Researcher: The target is 2-aminomuconate deaminase from Actinomycetes, and the binder is a nanobody.

Target sequence: MSKRWNPGTVAGPVGRYSHLAQIPADHELVVVAGQIGARPDGTLAGPDAEAQTREALANIERLLAAAGAGPEHLVKVFSMVAGTEHLAGFRAASGDVLSRWFPESDWPPQSLIVVSALAKPELAVEIEAMAAVPR

Starting nanobody: EVQLVESGGGLVQPGGSLRLSCAASGFTFDEYALSWVRQAPGKGLEWVATISAGSRYKDYVDSVKGRFTISRDNAKKSLYLQMNSLRAEDTAVYYCAKFAIRRGPFASRGQGTLVTVSS

The predicted pose of the binder on its target:
Amino acid sequence: MSKRWNPGTVAGPVGRYSHLAQIPADHELVVVAGQIGARPDGTLAGPDAEAQTREALANIERLLAAAGAGPEHLVKVFSMVAGTEHLAGFRAASGDVLSRWFPESDWPPQSLIVVSALAKPELAVEIEAMAAVPR
Amino acid sequence: EVQLVESGGGLVQPGGSLRLSCAASGFTFDEYALSWVRQAPGKGLEWVATISAGSRYKDYVDSVKGRFTISRDNAKKSLYLQMNSLRAEDTAVYYCAKFAIRRGPFASRGQGTLVTVSS
């Protein structure tokens, strides 16, 4: 299982993430393409960032499962939010899901950026990930 | 070498319950997702349920949702399937399976345990 930790040589995390995640030598990297808040049938889960974030993370969960993995295998999450007005909805949904995924507060490294737009104007969020899966 | 040994099968009436167990050895149990699969007489393998390494994700085939519960005990290196409200169509040999990313979701499995649901 990938170790996660926070060296004391930099400021401590200010959110639900760790500074480092180690990928064990007997694990393979699986890269998960950026997920938007679309349901499996292709319809958008809702107009707001909260609904779209929940569905994007559910898509990541589905893709991890297809690779024989679960949230415990995540080693990186990268989130893009289209406009600062969507941050509250993004944080509400991601906080809820990450608390469920990481009950021991053993979060993977994360990045969050705010962009002016995603590929279409109705998209509020896009989230990509990386996982380390045992061979 | 990877070993998976299923137990707990038997004859049960419709509406009854059984609990299947799978004892595992020969691999780092707490790092792998595990599944139950079944094979009804004259049929192919059917995926039943999957549980992630730390139990942080579980999923089931639609026909057993609400009736079956997958669980694991990593300290005991054991996988379980609680089967309630059993039906005749649940009759099958049940296998415990280990996922290997390069070999697929059913890369290693045991010899199975027979579940017969009949009046």
């Amino acid at each position: 299982m990938s170790k996660r930790w926070n060296p004391g040589t930099v400021a401590g995390p200010v959110g639900r993430y760790s500074h480092l995640a180690q990928i064990p030598a007997d694990h393979e990297l699986v890269v998960v393409a950026g997920q938007i808040g679309a349901r499996p049938d292709g319809t958008l889960a809702g107009p707001d960032a909260e609904a779209q974030t929940r569905e994007a993370l559910a898509n990541i969960e589905r893709l991890l499962a297809a690779a024989g993995a679960g949230p415990e295998h995540l080693v990186k999450v990268f989130s893009m939010v289209a406009g600062t007005e969507h941050l509250a909805g993004f944080r509400a949904a991601s906080g809820d899901v990450l608390s469920r995924w990481f009950p021991e507060s053993d979060w993977p490294p994360q990045s969050l950026i705010v962009v002016s737009a995603l590929a279409k104007p109705e998209l509020a969020v896009e989230i990509e990930a990386m996982a380390a899966v045992p061979r | 070498e990877v070993q998976l040994v299923e137990s707990g099968g038997g004859l049960v009436q419709p509406g009854g319950s059984l609990r299947l167990s799978c004892a595992a050895s020969g691999f780092t149990f707490d790092e792998y997702a595990l599944s139950w699969v079944r094979q009804a007489p004259g049929k192919g393998l059917e995926w039943v349920a999957t549980i992630s390494a730390g139990s942080r994700y579980k999923d089931y085939v639609d026909s057993v949702k609400g009736r079956f519960t997958i669980s694991r005990d990593n300290a005991k290196k054991s996988l379980y399937l609680q089967m309630n409200s059993l039906r005749a169509e649940d009759t099958a040999v049940y296998y415990c399976a280990k996922f290997a990313i390069r070999r697929g979701p059913f890369a290693s499995r045991g010899q199975g345990t027979l579940v017969t649901v009949s009046s």

Where does the nanobody sit?

Modeller: Its site spans a largely helical stretch of the target from Glu61 to His73, the region from Trp101 to Asp106, the segment around Glu28, and both chain ends. Numbering is sequential along each chain and follows no antibody scheme. All structures and effects on binding here come from prediction, so they are plausible estimates rather than measurements.

Researcher: What do the replacements A33L and A100S do?

Modeller: Together they are predicted to boost binding, and this variant becomes the working design. In CDR1, Ala33 rests against target Gly68, while the longer leucine also reaches Ala69. Binder Phe99 gains contact with target Ala66, and binder Arg56 loses target Phe102. Position 100 in CDR3 only grazes target Arg135 either way. Better coverage of small target residues may explain the gain, though neither replacement is tested alone.

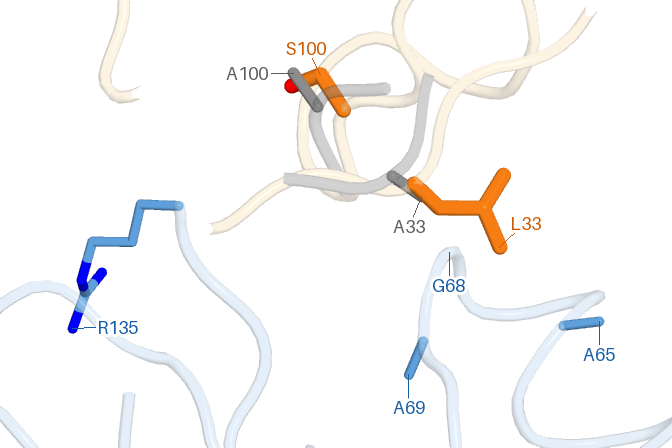
A33L and A100S near target Ala65, Gly68, Ala69 and Arg135, with old side chains gray, new ones orange and target residues blue. In every panel, a dashed line is a polar contact in that particular model; the text goes by what most predictions agree on, which may be fewer bonds.

Researcher: How about R56Y with F99G?

Modeller: The predicted effect is strongly negative. Arg56 in CDR2 forms salt bridges with target Glu104 and Asp106, and Phe99 in CDR3 covers target Ala66 through Gly68. The variant gives up both that charge and that ring, and it cannot be placed reliably on the target. The blame cannot be divided from this pair.

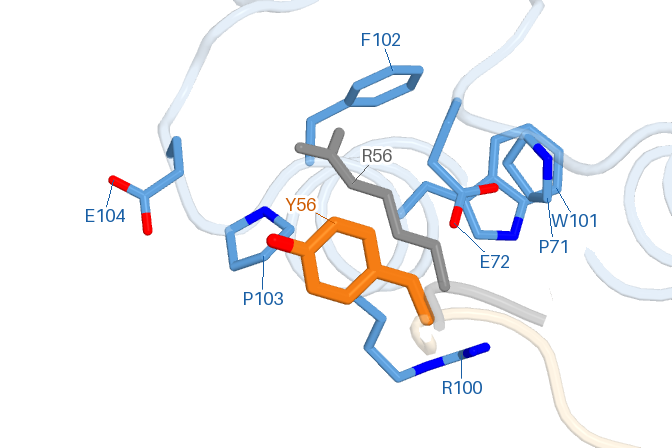
R56Y beside target Pro71, Glu72, Trp101, Pro103 and Glu104.

Researcher: And L33T with F99V?

Modeller: That pair is predicted to be neutral, so Leu33 and Phe99 stay. Valine merely brushes target Gly68, where phenylalanine covers three residues. Threonine loses target Ala69 but adds a hydrogen bond to the Gly68 backbone. The new bond may offset the lost packing.

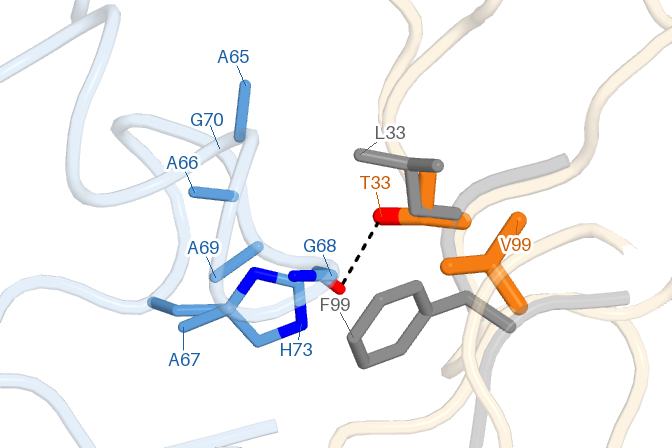
L33T and F99V with target Ala65 through Gly70 and His73.

Researcher: What happens with D30N and K58I?

Modeller: The modelled interface improves, and both enter the working design. Position 30 in CDR1 hardly reaches target Met1 before or after, and position 58 in CDR2 has no consistent contact with the target. Binder Ala53 now lies against target Glu72, but the contacts of the replaced residues do not explain the gain.

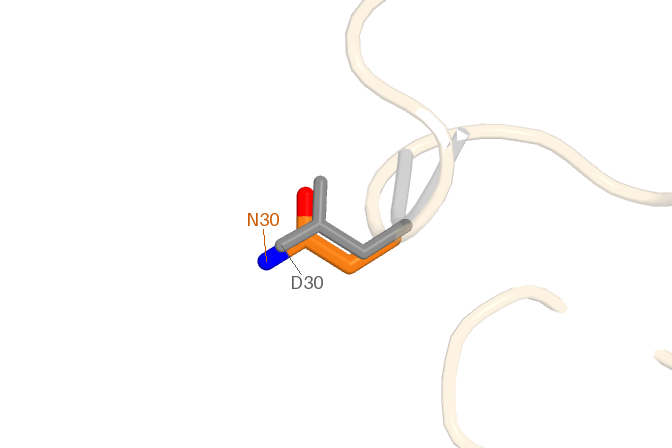
D30N on the binder, with no target residue near enough to draw.

Researcher: What about E31M plus F99Y?

Modeller: They are predicted to diminish binding and are left out. Glu31 in CDR1 touches target Met1 and hydrogen-bonds to its backbone. Methionine loses both contacts, though it gains target His27 and removes a negative charge near Asp26. Tyr99 keeps the ring's packing and adds a hydrogen bond to the backbone of target Ala66. Losing the hold on Met1 may outweigh these gains, or the added hydroxyl may carry its own cost.

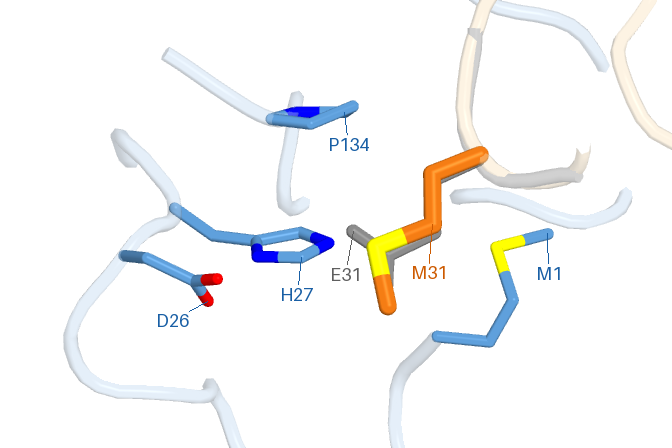
E31M among target Met1, Asp26, His27 and Pro134.

Researcher: Suppose E31F is combined with I101E.

Modeller: This is predicted to destabilize the complex severely, and no dependable binding arrangement emerges. A phenylalanine side chain cannot reproduce Glu31's hydrogen bond to target Met1. In CDR3, Ile101 lies against target Val133, so glutamate would put a charge at a nonpolar contact. Either change could be responsible.

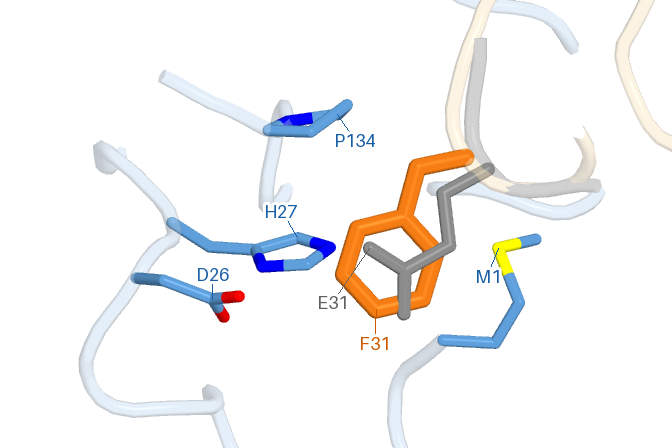
E31F laid onto the earlier design's pose, near target Met1, Asp26, His27 and Pro134.

Researcher: What does R56D do alone?

Modeller: It is predicted to be highly deleterious, leaving the nanobody's placement uncertain. Besides its salt bridges, Arg56 hydrogen-bonds to the backbone of target Trp101 and lies along Pro71, Glu72, Phe102 and Pro103. Aspartate offers little surface for that packing and is probably repelled by target Glu72, Glu104 and Asp106.

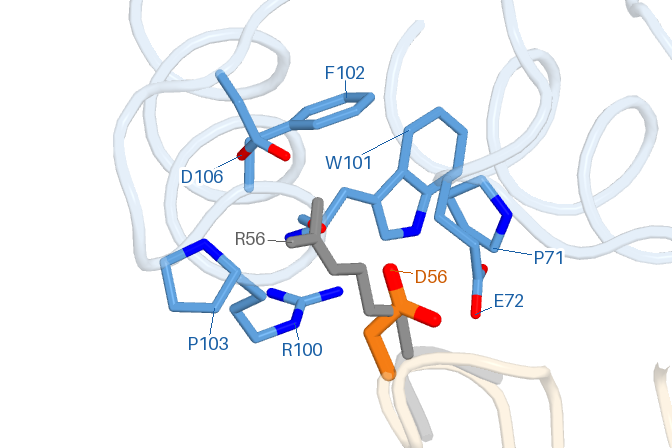
R56D superimposed on the earlier design's pose, with target Pro71, Glu72, Trp101, Pro103 and Asp106.

Researcher: How does F99H with R102L fare?

Modeller: The modelled interface deteriorates. His99 keeps target Ala67 and Gly68 and hydrogen-bonds to the latter's backbone, but loses Ala66, while binder Leu33 picks up target Ala65. In CDR3, Arg102 forms a salt bridge with target Glu28, whereas leucine finds no lasting partner. The missing bridge is a plausible cause, although histidine may contribute.

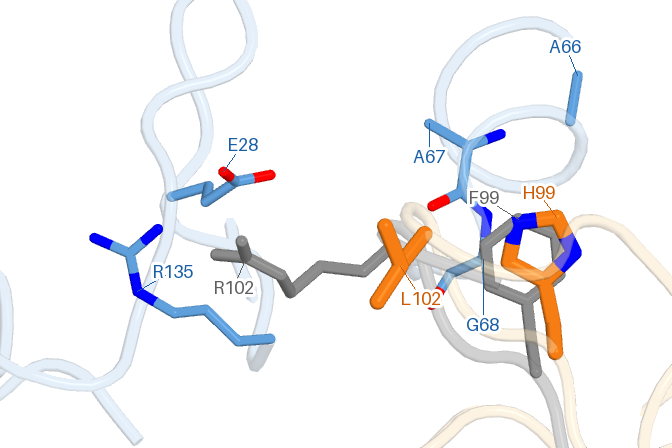
F99H and R102L with target Glu28, Ala66, Ala67, Gly68 and Arg135.

Researcher: And N30S together with S52T?

Modeller: They are predicted to diminish binding sharply. Position 30 still only skims target Met1. In CDR2, Thr52 retains serine's hydrogen bond to target Glu72 and also presses on Gly70. Binder Tyr57 gains target Pro71, but binder Leu33 and Ala53 lose their packing against target Ala69 and Glu72, respectively. The extra methyl group may shift a close fit, though this pair does not isolate it.

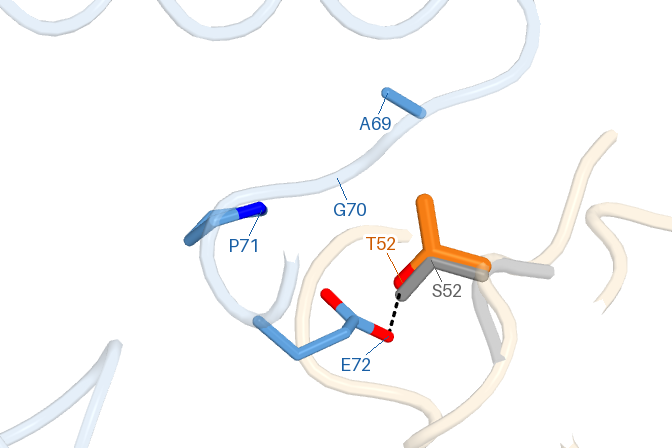
S52T next to target Ala69, Gly70, Pro71 and Glu72.

Researcher: What about R56Y by itself?

Modeller: The predicted effect is negative and large, with no trustworthy placement on the target. Tyrosine is therefore costly in this design even with Phe99 intact. It cannot form arginine's salt bridges to target Glu104 and Asp106, and its rigid ring may be harder to accommodate, but there are no new contacts to settle the cause.

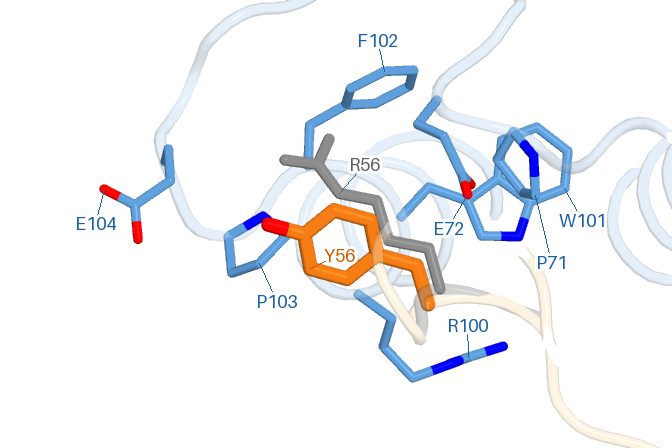
R56Y with target Pro71, Glu72 and Arg100 through Glu104.

Researcher: What comes of Y32E and R56T?

Modeller: The pair is predicted to be very deleterious, again without a credible bound arrangement. Tyr32 in CDR1 leans on target Pro134, a ring-against-ring contact that glutamate would imitate poorly. Threonine is uncharged and probably too short to span Arg56's contacts. Their separate costs are unknown.

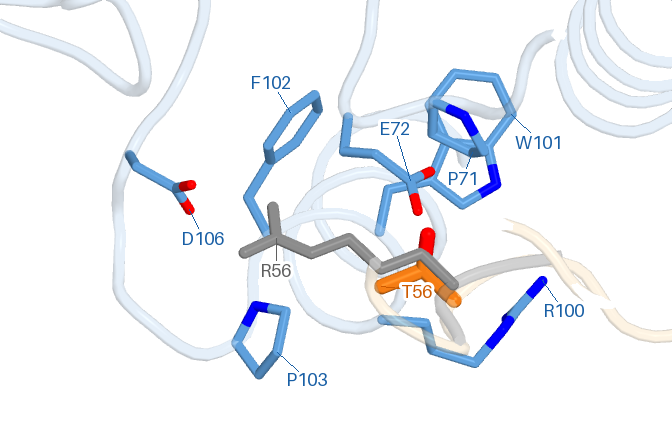
R56T overlaid on the earlier design's pose, near target Pro71, Glu72, Trp101, Pro103 and Asp106.

Researcher: And if G54L accompanies R56Y?

Modeller: The predicted effect is neutral, and the working design stays as it is. In CDR2, Leu54 keeps glycine's backbone hydrogen bond to target Glu72 and adds packing against Met1 and Glu72. Tyr56 lies against target Pro71, Glu72, Trp101 through Pro103, and Asp106, to which it also hydrogen-bonds. Since R56Y alone fares so badly in the same background, leucine appears to compensate, perhaps by steadying the loop.

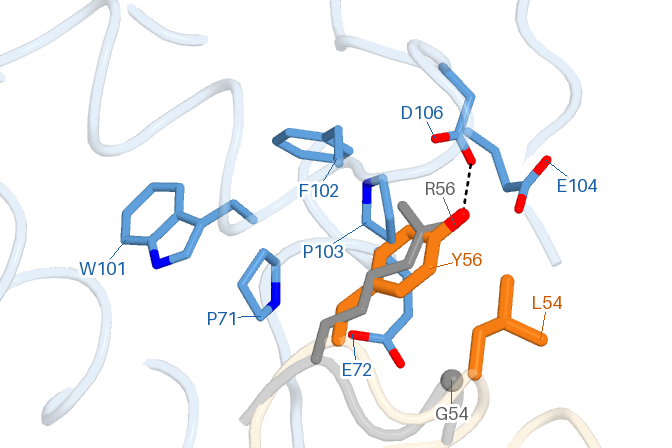
G54L and R56Y among target Pro71, Glu72, Trp101, Phe102, Pro103 and Asp106.

Researcher: How does R56I compare?

Modeller: It is predicted to leave binding about unchanged and is not adopted. Isoleucine gives up the salt bridges and the hydrogen bond to target Trp101, but nestles against Pro71, Glu72, Trp101 and Pro103. Binder Ala53 loses its packing with target Glu72. Positive charge thus seems dispensable at position 56 if a suitably shaped nonpolar side chain covers the prolines and tryptophan.

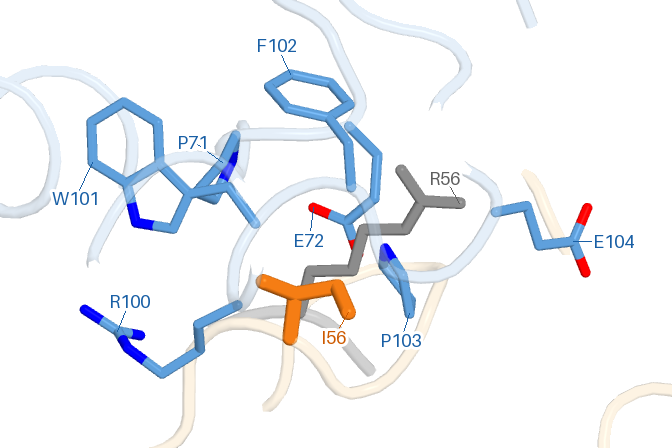
R56I beside target Pro71, Glu72, Trp101 and Pro103.

Researcher: What is the effect of R102E?

Modeller: It is predicted to destabilize the complex greatly, and the nanobody has no reliable position. Arg102 pairs with target Glu28 while sitting near the positive Arg135. Glutamate might seem a match for that target arginine, but the result suggests that Glu28 matters more, with attraction there turning into repulsion.

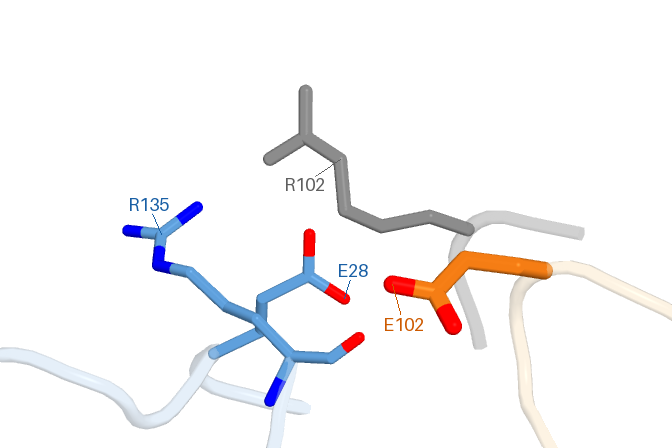
R102E with target Glu28 and Arg135.

Researcher: And G54L on its own?

Modeller: This replacement is predicted to be beneficial, and it joins the working design. The backbone hydrogen bond to target Glu72 persists, and leucine adds side-chain packing against that same residue. It may also restrict a loop that glycine leaves flexible. Both ideas fit its compensation for Tyr56.

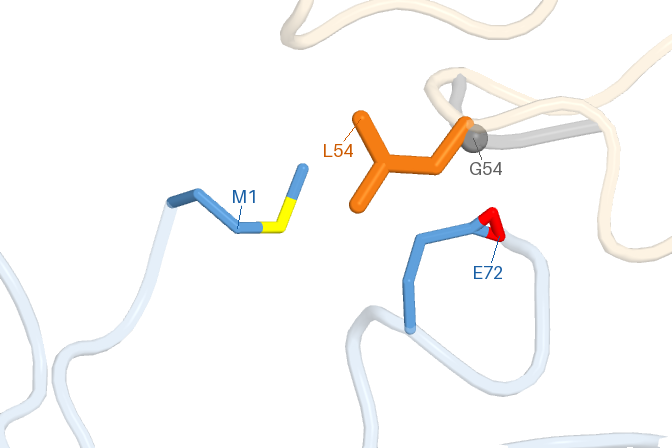
G54L near target Met1 and Glu72.

Researcher: What do L34M and R103E change?

Modeller: The modelled interface holds level, and neither is kept. Position 34 in CDR1 and position 103 in CDR3 make no persistent target contact before or after. That probably explains why a charge reversal is tolerated here, right beside the sensitive binder Arg102.

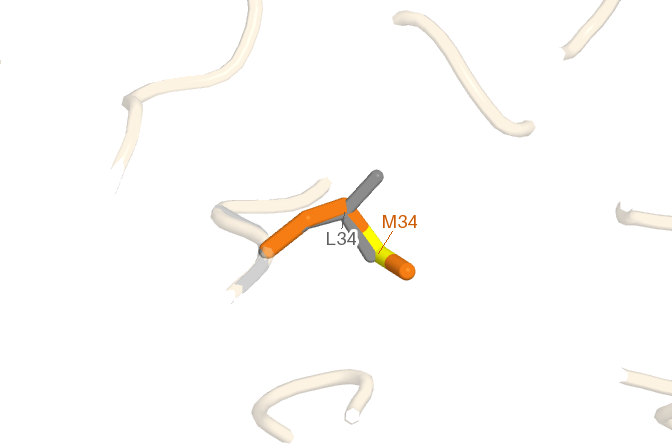
L34M on the binder, with no target residue close enough to show.

Researcher: How about L54I with R56V?

Modeller: Their predicted effect is negative, so Leu54 and Arg56 remain. Ile54 makes the same kinds of contact with target Glu72 as leucine. Val56 keeps target Pro71 and Pro103 and gains Trp101, but loses Glu72 and the salt bridge to Asp106. Valine may be too small to make up for the charge as isoleucine seems to, though the altered branching at position 54 could also matter.

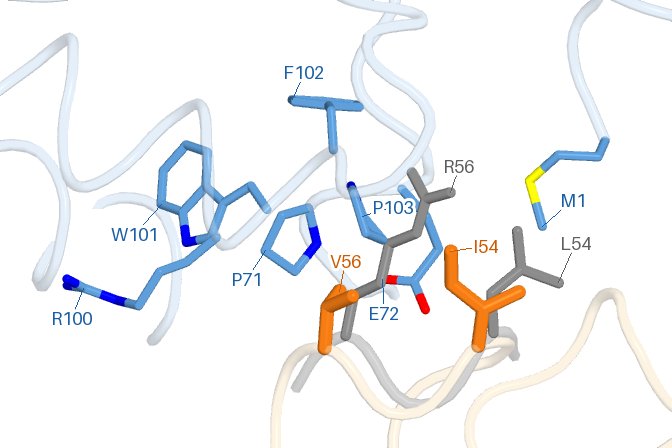
L54I and R56V with target Met1, Pro71, Glu72, Trp101 and Pro103.

Researcher: Which design comes out best overall?

Modeller: The one carrying D30N, A33L, G54L, K58I and A100S. It is predicted to bind far better than the starting nanobody, and its interface is modelled with confidence.

Final sequence: EVQLVESGGGLVQPGGSLRLSCAASGFTFNEYLLSWVRQAPGKGLEWVATISALSRYIDYVDSVKGRFTISRDNAKKSLYLQMNSLRAEDTAVYYCAKFSIRRGPFASRGQGTLVTVSS

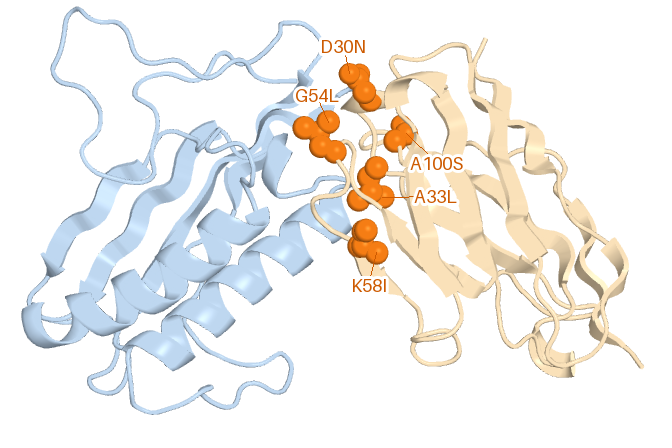
The whole final complex, with the target pale blue, the binder pale orange and side chains that differ from the start as orange spheres.

Researcher: So what does this target want from a binder?

Modeller: The predictions favor nonpolar cover over the target's small residues from Ala66 to Ala69, supplied by binder Leu33 and Phe99, although threonine and valine together do about as well. Around target Glu72, they favor a close CDR2 fit, with a small hydrogen-bonding Ser52 and packing from Ala53 and Leu54. Leucine at 54 is the only gain shown by a single replacement.

Binder position 56 suits arginine, which combines packing with a salt bridge to target Asp106. Isoleucine is comparable where tested, and tyrosine is tolerated only alongside Leu54. Binder position 102 favors arginine facing target Glu28. At the target's chain ends, binder Glu31 bonds to Met1, while binder Tyr32 and Ile101 cover Pro134 and Val133, though evidence for those three comes from paired replacements. Binder Tyr57 rests on target Glu61 and Ala65, with no alternative tested.

Above all, the predictions argue against acidic residues at binder positions 56 and 102. Less directly, they discourage acids at 32 and 101, nonpolar replacements at 31, extra bulk at 52 and removal of the side chain at 99.